# Nanobody swaps against the DUF2096 domain-containing protein

Target, a DUF2096 domain-containing protein from unclassified Candidatus Bathyarchaeota: MNYEPAWRVLEALVLDLKKKHVIVLPDLIDDLKSAQTLINIYKTDPTALEVVTQIETYFETLESNLLYLAGSDVGEDYANAWLRRLYEARMQGGRETPPGRSRFVSGVPKGEYWIRIQLSDLIRDEEVDTLLAQRGLISEAQANGYRLIYGKKENVTAFIKEVSEKLRRQKPPTSK

Starting nanobody, which is the first reference: EVQLVESGGGLVQAGGSLRLSCVASGIGANVNSMAWYRQPPGNERDWVATIKGKLTLYADSVKGRFTVSRDNAKNTLYLQMNSLEPEDTATYYCWDYLRNIWGQGTLVTVSS

Computed backbone of the complex, before any changes:
Amino acid sequence: MNYEPAWRVLEALVLDLKKKHVIVLPDLIDDLKSAQTLINIYKTDPTALEVVTQIETYFETLESNLLYLAGSDVGEDYANAWLRRLYEARMQGGRETPPGRSRFVSGVPKGEYWIRIQLSDLIRDEEVDTLLAQRGLISEAQANGYRLIYGKKENVTAFIKEVSEKLRRQKPPTSK
Amino acid sequence: EVQLVESGGGLVQAGGSLRLSCVASGIGANVNSMAWYRQPPGNERDWVATIKGKLTLYADSVKGRFTVSRDNAKNTLYLQMNSLEPEDTATYYCWDYLRNIWGQGTLVTVSS
Repeated sequence: MNYEPAWRVLEALVLDLKKKHVIVLPDLIDDLKSAQTLINIYKTDPTALEVVTQIETYFETLESNLLYLAGSDVGEDYANAWLRRLYEARMQGGRETPPGRSRFVSGVPKGEYWIRIQLSDLIRDEEVDTLLAQRGLISEAQANGYRLIYGKKENVTAFIKEVSEKLRRQKPPTSK
Repeated sequence: EVQLVESGGGLVQAGGSLRLSCVASGIGANVNSMAWYRQPPGNERDWVATIKGKLTLYADSVKGRFTVSRDNAKNTLYLQMNSLEPEDTATYYCWDYLRNIWGQGTLVTVSS
């Protein structure tokens, strides 16, 4: 994840609060500087996962305190606008769809489309296996009842549409 | 080692309501900085709602129909979905966006 866009939004929020004469305590300014230092370390070595926990801890403190000040000292609409900017910046810095994006997924060949879903409460595993086989898709069981499904994009997409349609037709006769 | 588990998905008629839950478990689990996403069949994921502290954000397509909330004592995030439309059909995911932890997803199907 690239933390720098979100850090810049936090810095901009501090500056805007100061411009509005809101007191931002020195401890928060120190936290902002400490987060920047850790972000720079992470950029140099993205495998330093221990730094990630520290960055996230600083962000939790910064976001919570600065958004509280924004809401209490300026107003809720102002605070919501900054929350939106901050959230969008976090999405820009490392946005991933939950099962279908660039996050590492072990065992999926490069360039293949994938989804991770849990269907065990809605469709029996043998029915899922049948639908996958009809489309030439590969499935692997994962922790907590997840299935990793991968293959050609059009085939994964068609599988999702078929599953959604099948679930819709399983219910008792209904009025429309 | 925090885990998120969604529940409450299912089949519902258009105009109906459904409440999704996302339970956070594990040492240090909380639901302070959370979002709901959905992945419609054959499409990329869409942002639905975000909650941080007392602040909430909603996608334009769900404003006025969906409400995100939480119960800190139960470490549970909720999504109340009202006036459901067929376009709301998707797998819904909760996300701890500070820790980058995703739930497994729960399928919601809205029939016409």

The structures and binding outcomes here all come from computation; treat them as a structure prediction model's reasonable guesses, since nothing was measured.

## K52→R

K52 sits in CDR2 (numbering runs straight along the chain, not by an antibody scheme). In the reference, it formed a salt bridge with the target's E63, hydrogen-bonded to S64 and lay against L83.

Here K52→R was examined, and predicted binding to the target was diminished by it. The reference stayed as it was. The model gave no trustworthy placement for R52, so its contacts can't be read. Arginine keeps the positive charge, so the likely problem is its bulkier, differently shaped head group.

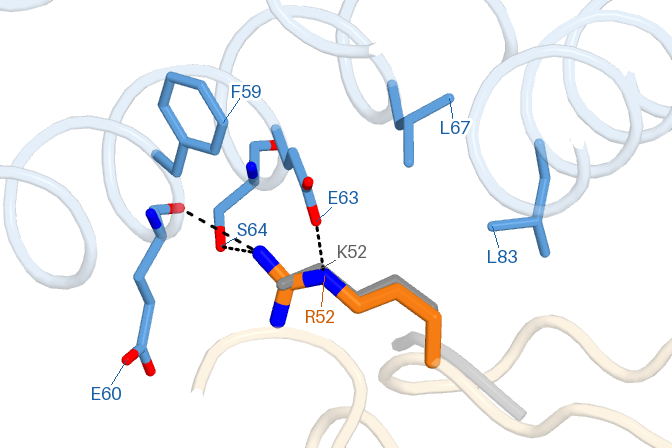
Close-up of K52→R, with the old side chain in gray, the new one in orange and target residues including E60, E63, S64 and L83 in blue. Here and below, any dashes link polar atoms that lie close in one sampled model; the description keeps to bonds found in a majority of the models.

## N100→W

N100, in CDR3, had one listed contact, with M1 at the target's start.

Predicted effect on affinity, N100→W: beneficial. This design became the new reference. W100 still touched M1 and now also reached R90, M91 and G94, while the whole pose shifted somewhat. The probable reason is size: a broad aromatic side chain can cover far more of this surface than a small polar one.

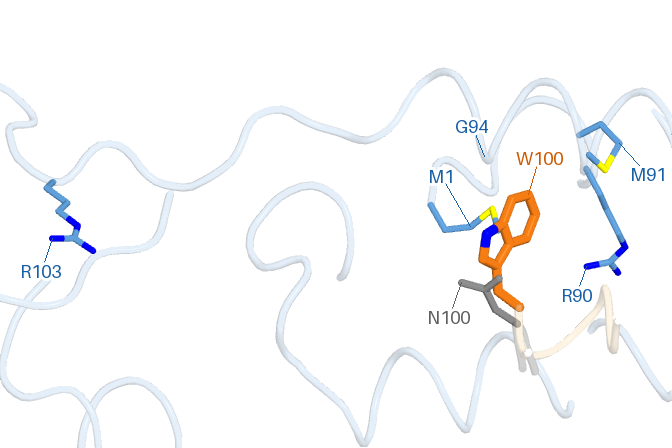
Close-up of N100→W with target residues M1, R90, M91 and G94.

## K52→H

With W100 in place, K52 still paired with E63 and lay against L83, but its hydrogen bond to S64 was no longer there.

K52→H, within the binding region of the binder, was predicted to disfavor binding to the target, and by a large margin. The reference was kept. H52 touched E63 and L67 without a salt bridge, in a shifted pose. Histidine is shorter than lysine and mostly uncharged at neutral pH, so it probably makes a poor partner for an acidic residue.

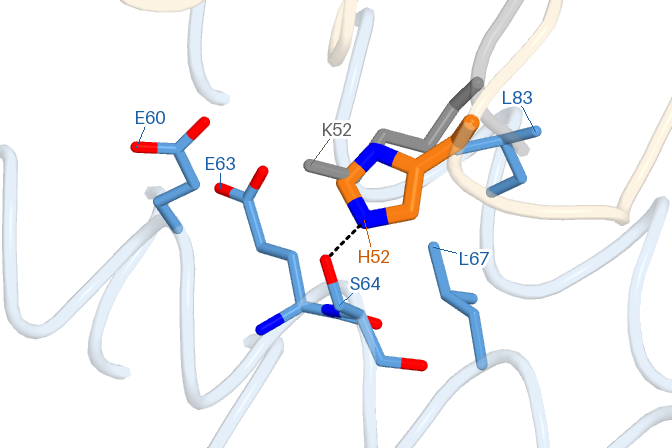
Close-up of K52→H with target residues E60, E63, L67 and L83.

## L98→R

L98 is in CDR3, and in the reference it rested on the target's E60.

In our computational screen, L98→R was predicted to weaken binding, so the reference didn't change. R98 made only glancing contact with E56, T57, E60 and R90. The pose moved too: K52 gained a salt bridge with E60, but the binder's R99 lost its own to the same residue. An arginine beside glutamates looks sensible on charge alone, yet here it formed no salt bridge, which may be why it brought no gain.

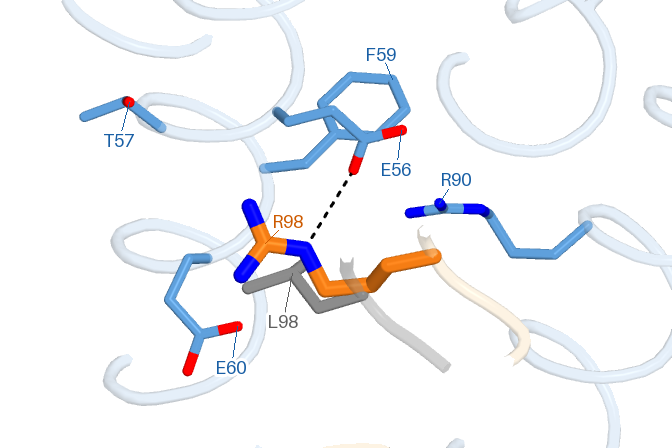
Close-up of L98→R with target residues E56, T57, E60 and R90.

## L55→S

L55, in CDR2, sat among the target's L67, A79, N80 and L83, a mostly greasy patch.

Here L55→S was examined, and predicted binding to the target was strongly diminished by it. The reference held. No reliable pose came back for S55. Serine is small and polar, so it probably can't replace the hydrophobic contact that leucine made with L67, A79 and L83.

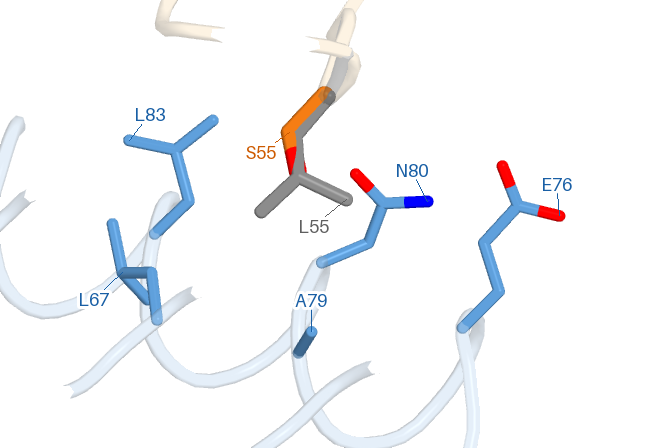
Close-up of L55→S, laid onto the earlier design's pose, with target residues L67, A79, N80 and L83.

## Y97→N

Y97, in CDR3, lay against the target's Y87 and R90.

Predicted effect on affinity, Y97→N: severely detrimental. The reference stayed put. The model couldn't settle on a placement for N97. Asparagine has no aromatic ring, so losing the broad contact with Y87 and R90 is the likeliest cause.

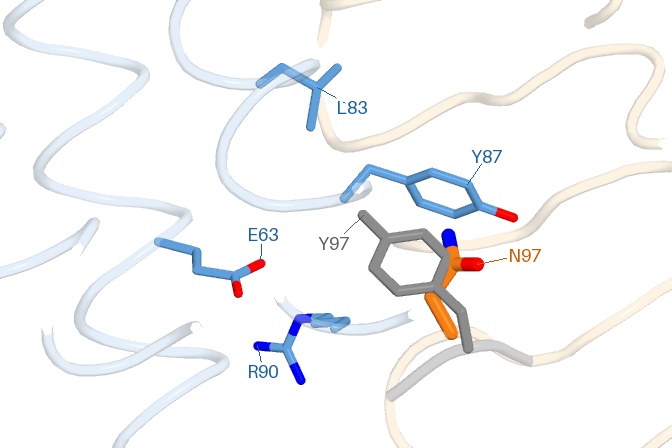
Close-up of Y97→N, laid onto the earlier design's pose, with target residues E63, Y87 and R90.

## K52→R, now with W100

This was the earlier arginine swap on a different background. K52 was again paired with E63 and resting on L83.

K52→R, within the binding region of the binder, was predicted to disfavor binding to the target, this time by a wide margin. The reference was retained. On paper R52 looked busy: salt bridges with E60 and E63, a hydrogen bond to the backbone of E60, and contact with S64 and L83. The pose shifted, though, and R99 lost its salt bridge with E60. The listed contacts don't really explain so large a drop.

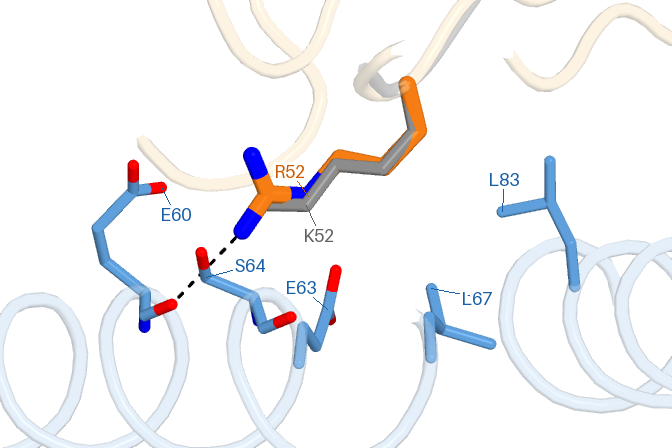
Close-up of K52→R, with the old binder laid onto the new pose and target residues E60, E63, S64 and L83.

## L57→D

L57, in CDR2, lay against the target's N80, L83 and R84.

In our computational screen, L57→D was predicted to strengthen binding, and this design became the new reference. D57 formed a salt bridge with R84 and a hydrogen bond to Y87. The pose shifted around it: S33 picked up a hydrogen bond to E60, Y37 reached M91 and W47 reached R84, while A35 and W95 let go of Y87 and Y37 lost its hydrogen bond there. The plainest reading is charge, an acid placed next to a basic residue.

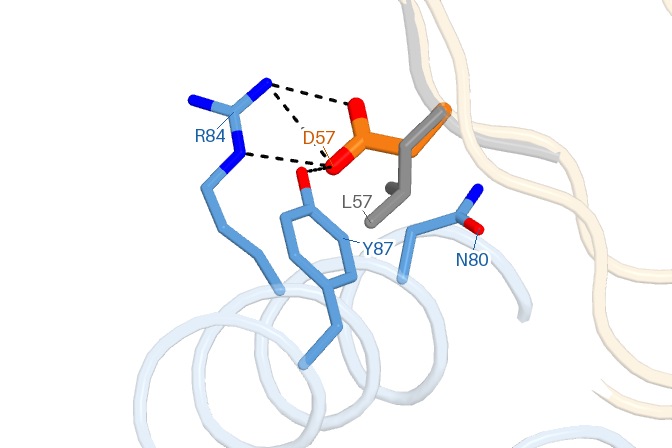
Close-up of L57→D, with the old binder laid onto the new pose and target residues N80, R84 and Y87.

## D57→E

The reference now had D57 paired with R84 and hydrogen-bonded to Y87.

Here D57→E was examined, and predicted binding to the target was greatly diminished by it. D57 stayed in the reference. E57 still lay against R84, but neither the salt bridge nor the hydrogen bond remained. Since the charge is the same, the extra length of glutamate is the likely culprit.

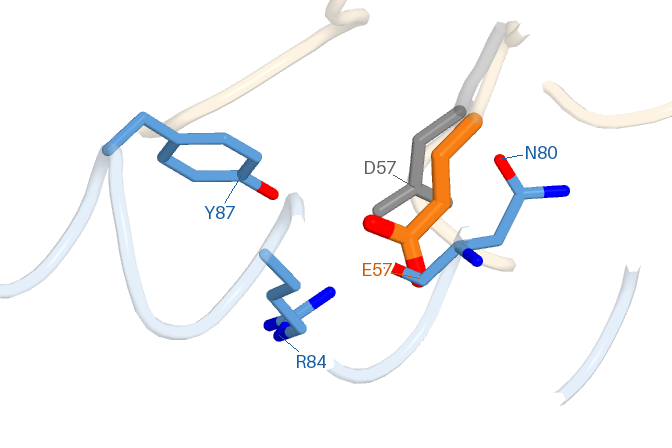
Close-up of D57→E with target residues N80, R84 and Y87.

## D57→S

This swap started from the same D57 contacts, the salt bridge with R84 and the hydrogen bond to Y87.

Predicted effect on affinity, D57→S: strongly detrimental. The reference was unchanged. S57 had no dependable pose. Serine is polar but uncharged, so it can't form a salt bridge with R84, which probably accounts for at least part of the loss.

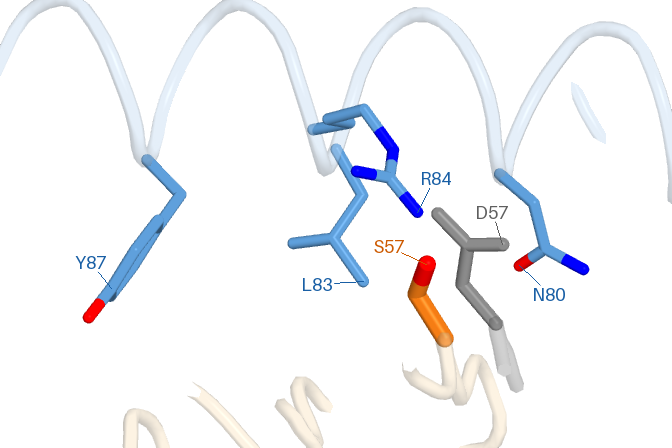
Close-up of D57→S with target residues N80, L83, R84 and Y87.

## L98→R, now with D57

The same swap had been tried before D57 was present. In the current reference, L98 touched the target's E56, F59 and E60, and its backbone hydrogen-bonded to R90.

L98→R, within the binding region of the binder, was predicted to favor binding to the target, so R98 was carried forward. This time R98 formed salt bridges with E56, E60 and E63 and kept the backbone hydrogen bond, despite sitting near the like-charged R90. A35 regained Y87, and the backbones of M34 and I51 now hydrogen-bonded to it, while S33 and D57 lost their hydrogen bonds. Positive charge meeting three acids is the likely benefit, and it appeared only on the D57 background.

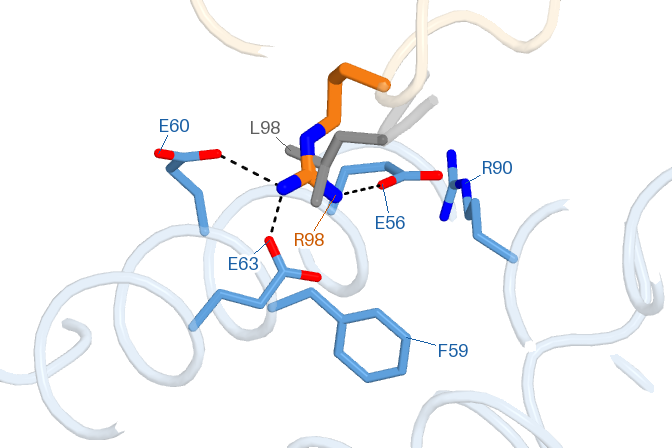
Close-up of L98→R with target residues E56, E60, E63 and R90.

## Y97→H

In the new reference, Y97 hydrogen-bonded to E63, lay against E63, L86, Y87 and R90, and made a backbone hydrogen bond to R90.

In our computational screen, Y97→H was predicted to weaken binding drastically. Y97 was kept. The model offered no trustworthy pose for H97. Histidine is aromatic but smaller and lacks tyrosine's hydroxyl, so it probably can't fill the same role.

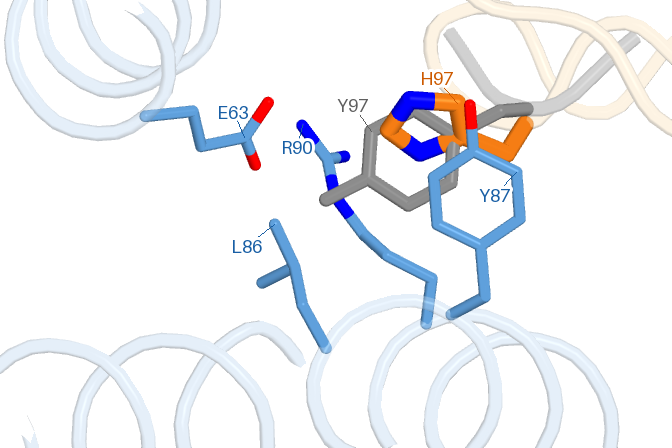
Close-up of Y97→H with target residues E63, L86, Y87 and R90.

## I51→L

I51, in CDR2, contacted the target only through its backbone, with a hydrogen bond to Y87.

Here I51→L was examined, and predicted binding to the target was sharply diminished by it. The reference stood. L51 kept that same hydrogen bond, so the contacts don't explain the drop. Leucine's different shape may disturb the binder's own packing, but that's a guess.

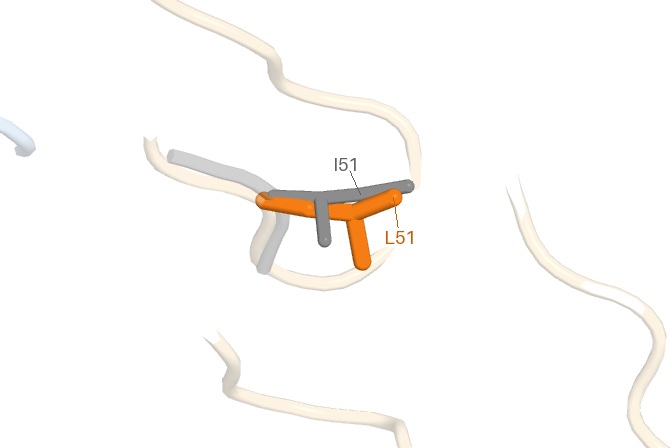
Close-up of I51→L, where no target residue is close enough to be drawn.

## R99→N

R99, in CDR3, only grazed the target's R90 in this reference.

Predicted effect on affinity, R99→N: none expected. With nothing gained, R99 stayed in the reference. N99 made the same slight contact, although the pose shifted. A side chain with so little to do at the interface can probably be exchanged at little cost.

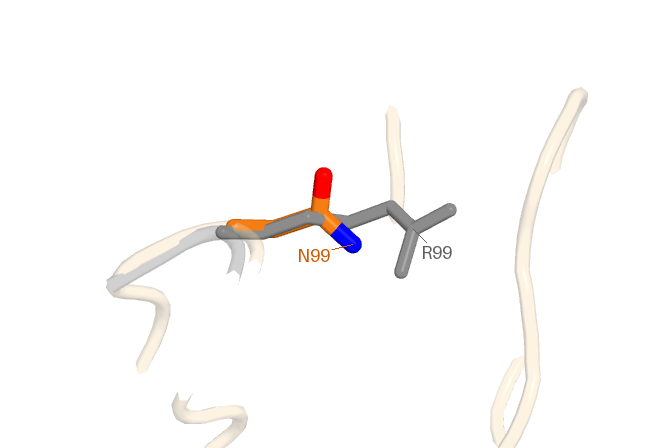
Close-up of R99→N, with the old binder laid onto the new pose and no target residue close enough to be drawn.

## Y97→F

Y97 still had its hydrogen bond to E63 and its broad contact with L86, Y87 and R90.

Y97→F, within the binding region of the binder, was predicted to disfavor binding to the target by a large margin. The reference kept its tyrosine. F97 had no confident placement. Phenylalanine keeps the ring and drops only the hydroxyl, so the lost hydrogen bond to E63 is the natural suspect.

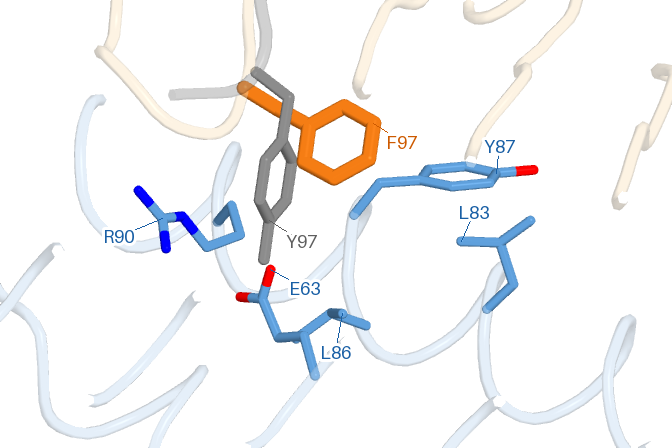
Close-up of Y97→F with target residues E63, L86, Y87 and R90.

## W100→N

This put back the original asparagine. W100 now lay against M1, R90, M91, G94 and R95, and its side chain hydrogen-bonded to the backbone of R90.

In our computational screen, W100→N was predicted to weaken binding severely, so W100 remained. N100 came without a reliable pose. Asparagine is too small to cover that much surface, which probably explains the loss.

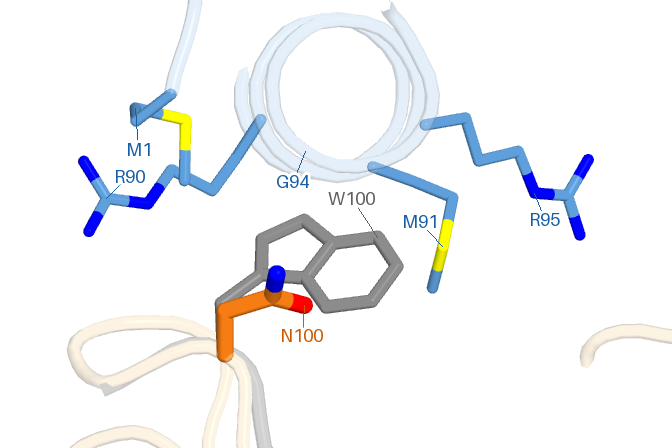
Close-up of W100→N, laid onto the earlier design's pose, with target residues M1, R90, M91, G94 and R95.

## D57→G

D57 was still bridged to R84 and now also touched N80.

Here D57→G was examined, and predicted binding to the target was diminished by it, though less drastically than with E or S. The reference didn't move. G57 had no steady contact with the target, and nearby T50 lost L83, Y58 its backbone hydrogen bond to R84, and W100 its hydrogen bond to R90. Glycine has no side chain to pair with R84, the likely root of the loss. Why it fared less badly than E or S isn't clear from the contacts.

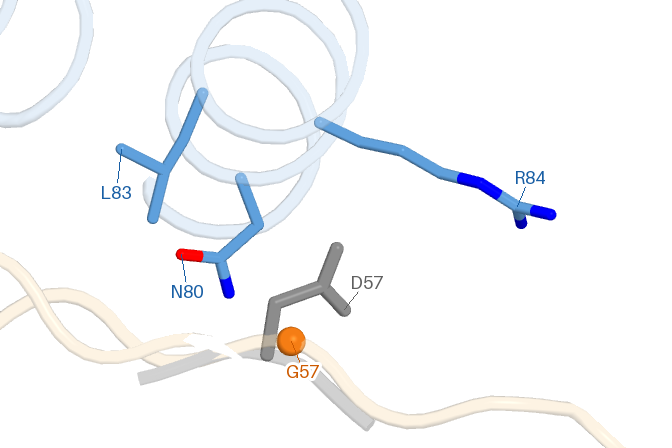
Close-up of D57→G with target residues N80, L83 and R84.

## I51→P

I51 still made its backbone hydrogen bond to Y87.

Predicted effect on affinity, I51→P: strongly detrimental. The reference was left alone. P51 gave no dependable pose. Proline restricts the backbone, so it may have upset this stretch of CDR2.

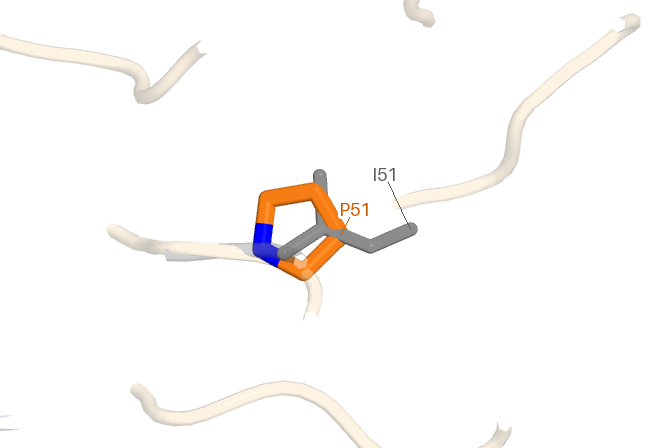
Close-up of I51→P, laid onto the earlier design's pose, with no target residue close enough to be drawn.

## The overall best

The best design carried N100→W, L57→D and L98→R together, and was predicted to bind far better than the starting nanobody: EVQLVESGGGLVQAGGSLRLSCVASGIGANVNSMAWYRQPPGNERDWVATIKGKLTDYADSVKGRFTVSRDNAKNTLYLQMNSLEPEDTATYYCWDYRRWIWGQGTLVTVSS

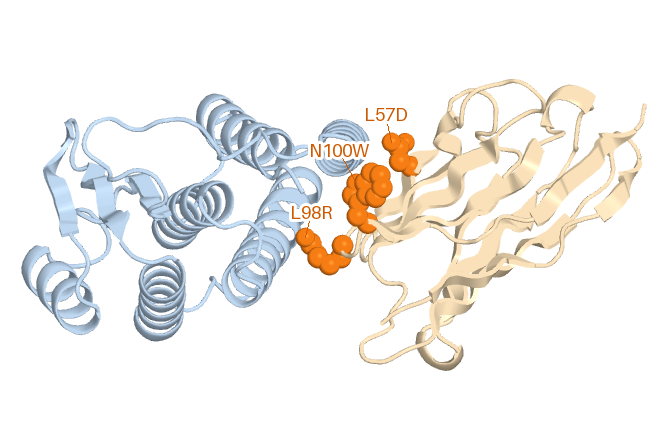
The whole final complex, with the target in pale blue, the binder in pale orange and the side chains that differ from the start as orange spheres.

## What this target wants from a binder

The predictions favor a binder that matches charge along the target's helices and covers the surface between with large side chains. Facing the acids E56, E60 and E63, they favor lysine at 52, where histidine and arginine both fared worse, arginine on two backgrounds. Arginine at 98 also suits those acids, but it helped only once D57 was present, so the two are best treated as a pair.

Near R84, they favor aspartate at 57. Leucine, glutamate, serine and glycine all ranked below it, so neither negative charge nor polarity alone was enough.

Around Y87, R90 and M91, they favor tyrosine at 97, with both its ring and its hydroxyl, and tryptophan at 100, reaching M1 as well. At 55, leucine suits the greasy patch of L67, A79 and L83, and the one polar replacement tried there did badly.

Isoleucine at 51 is best left alone, even though its contacts don't show why leucine failed. Position 99 looks more forgiving, at least for asparagine. What to avoid, on these predictions, is trimming the large CDR3 side chains at 97 and 100, or assuming that a swap with the same charge will behave the same way.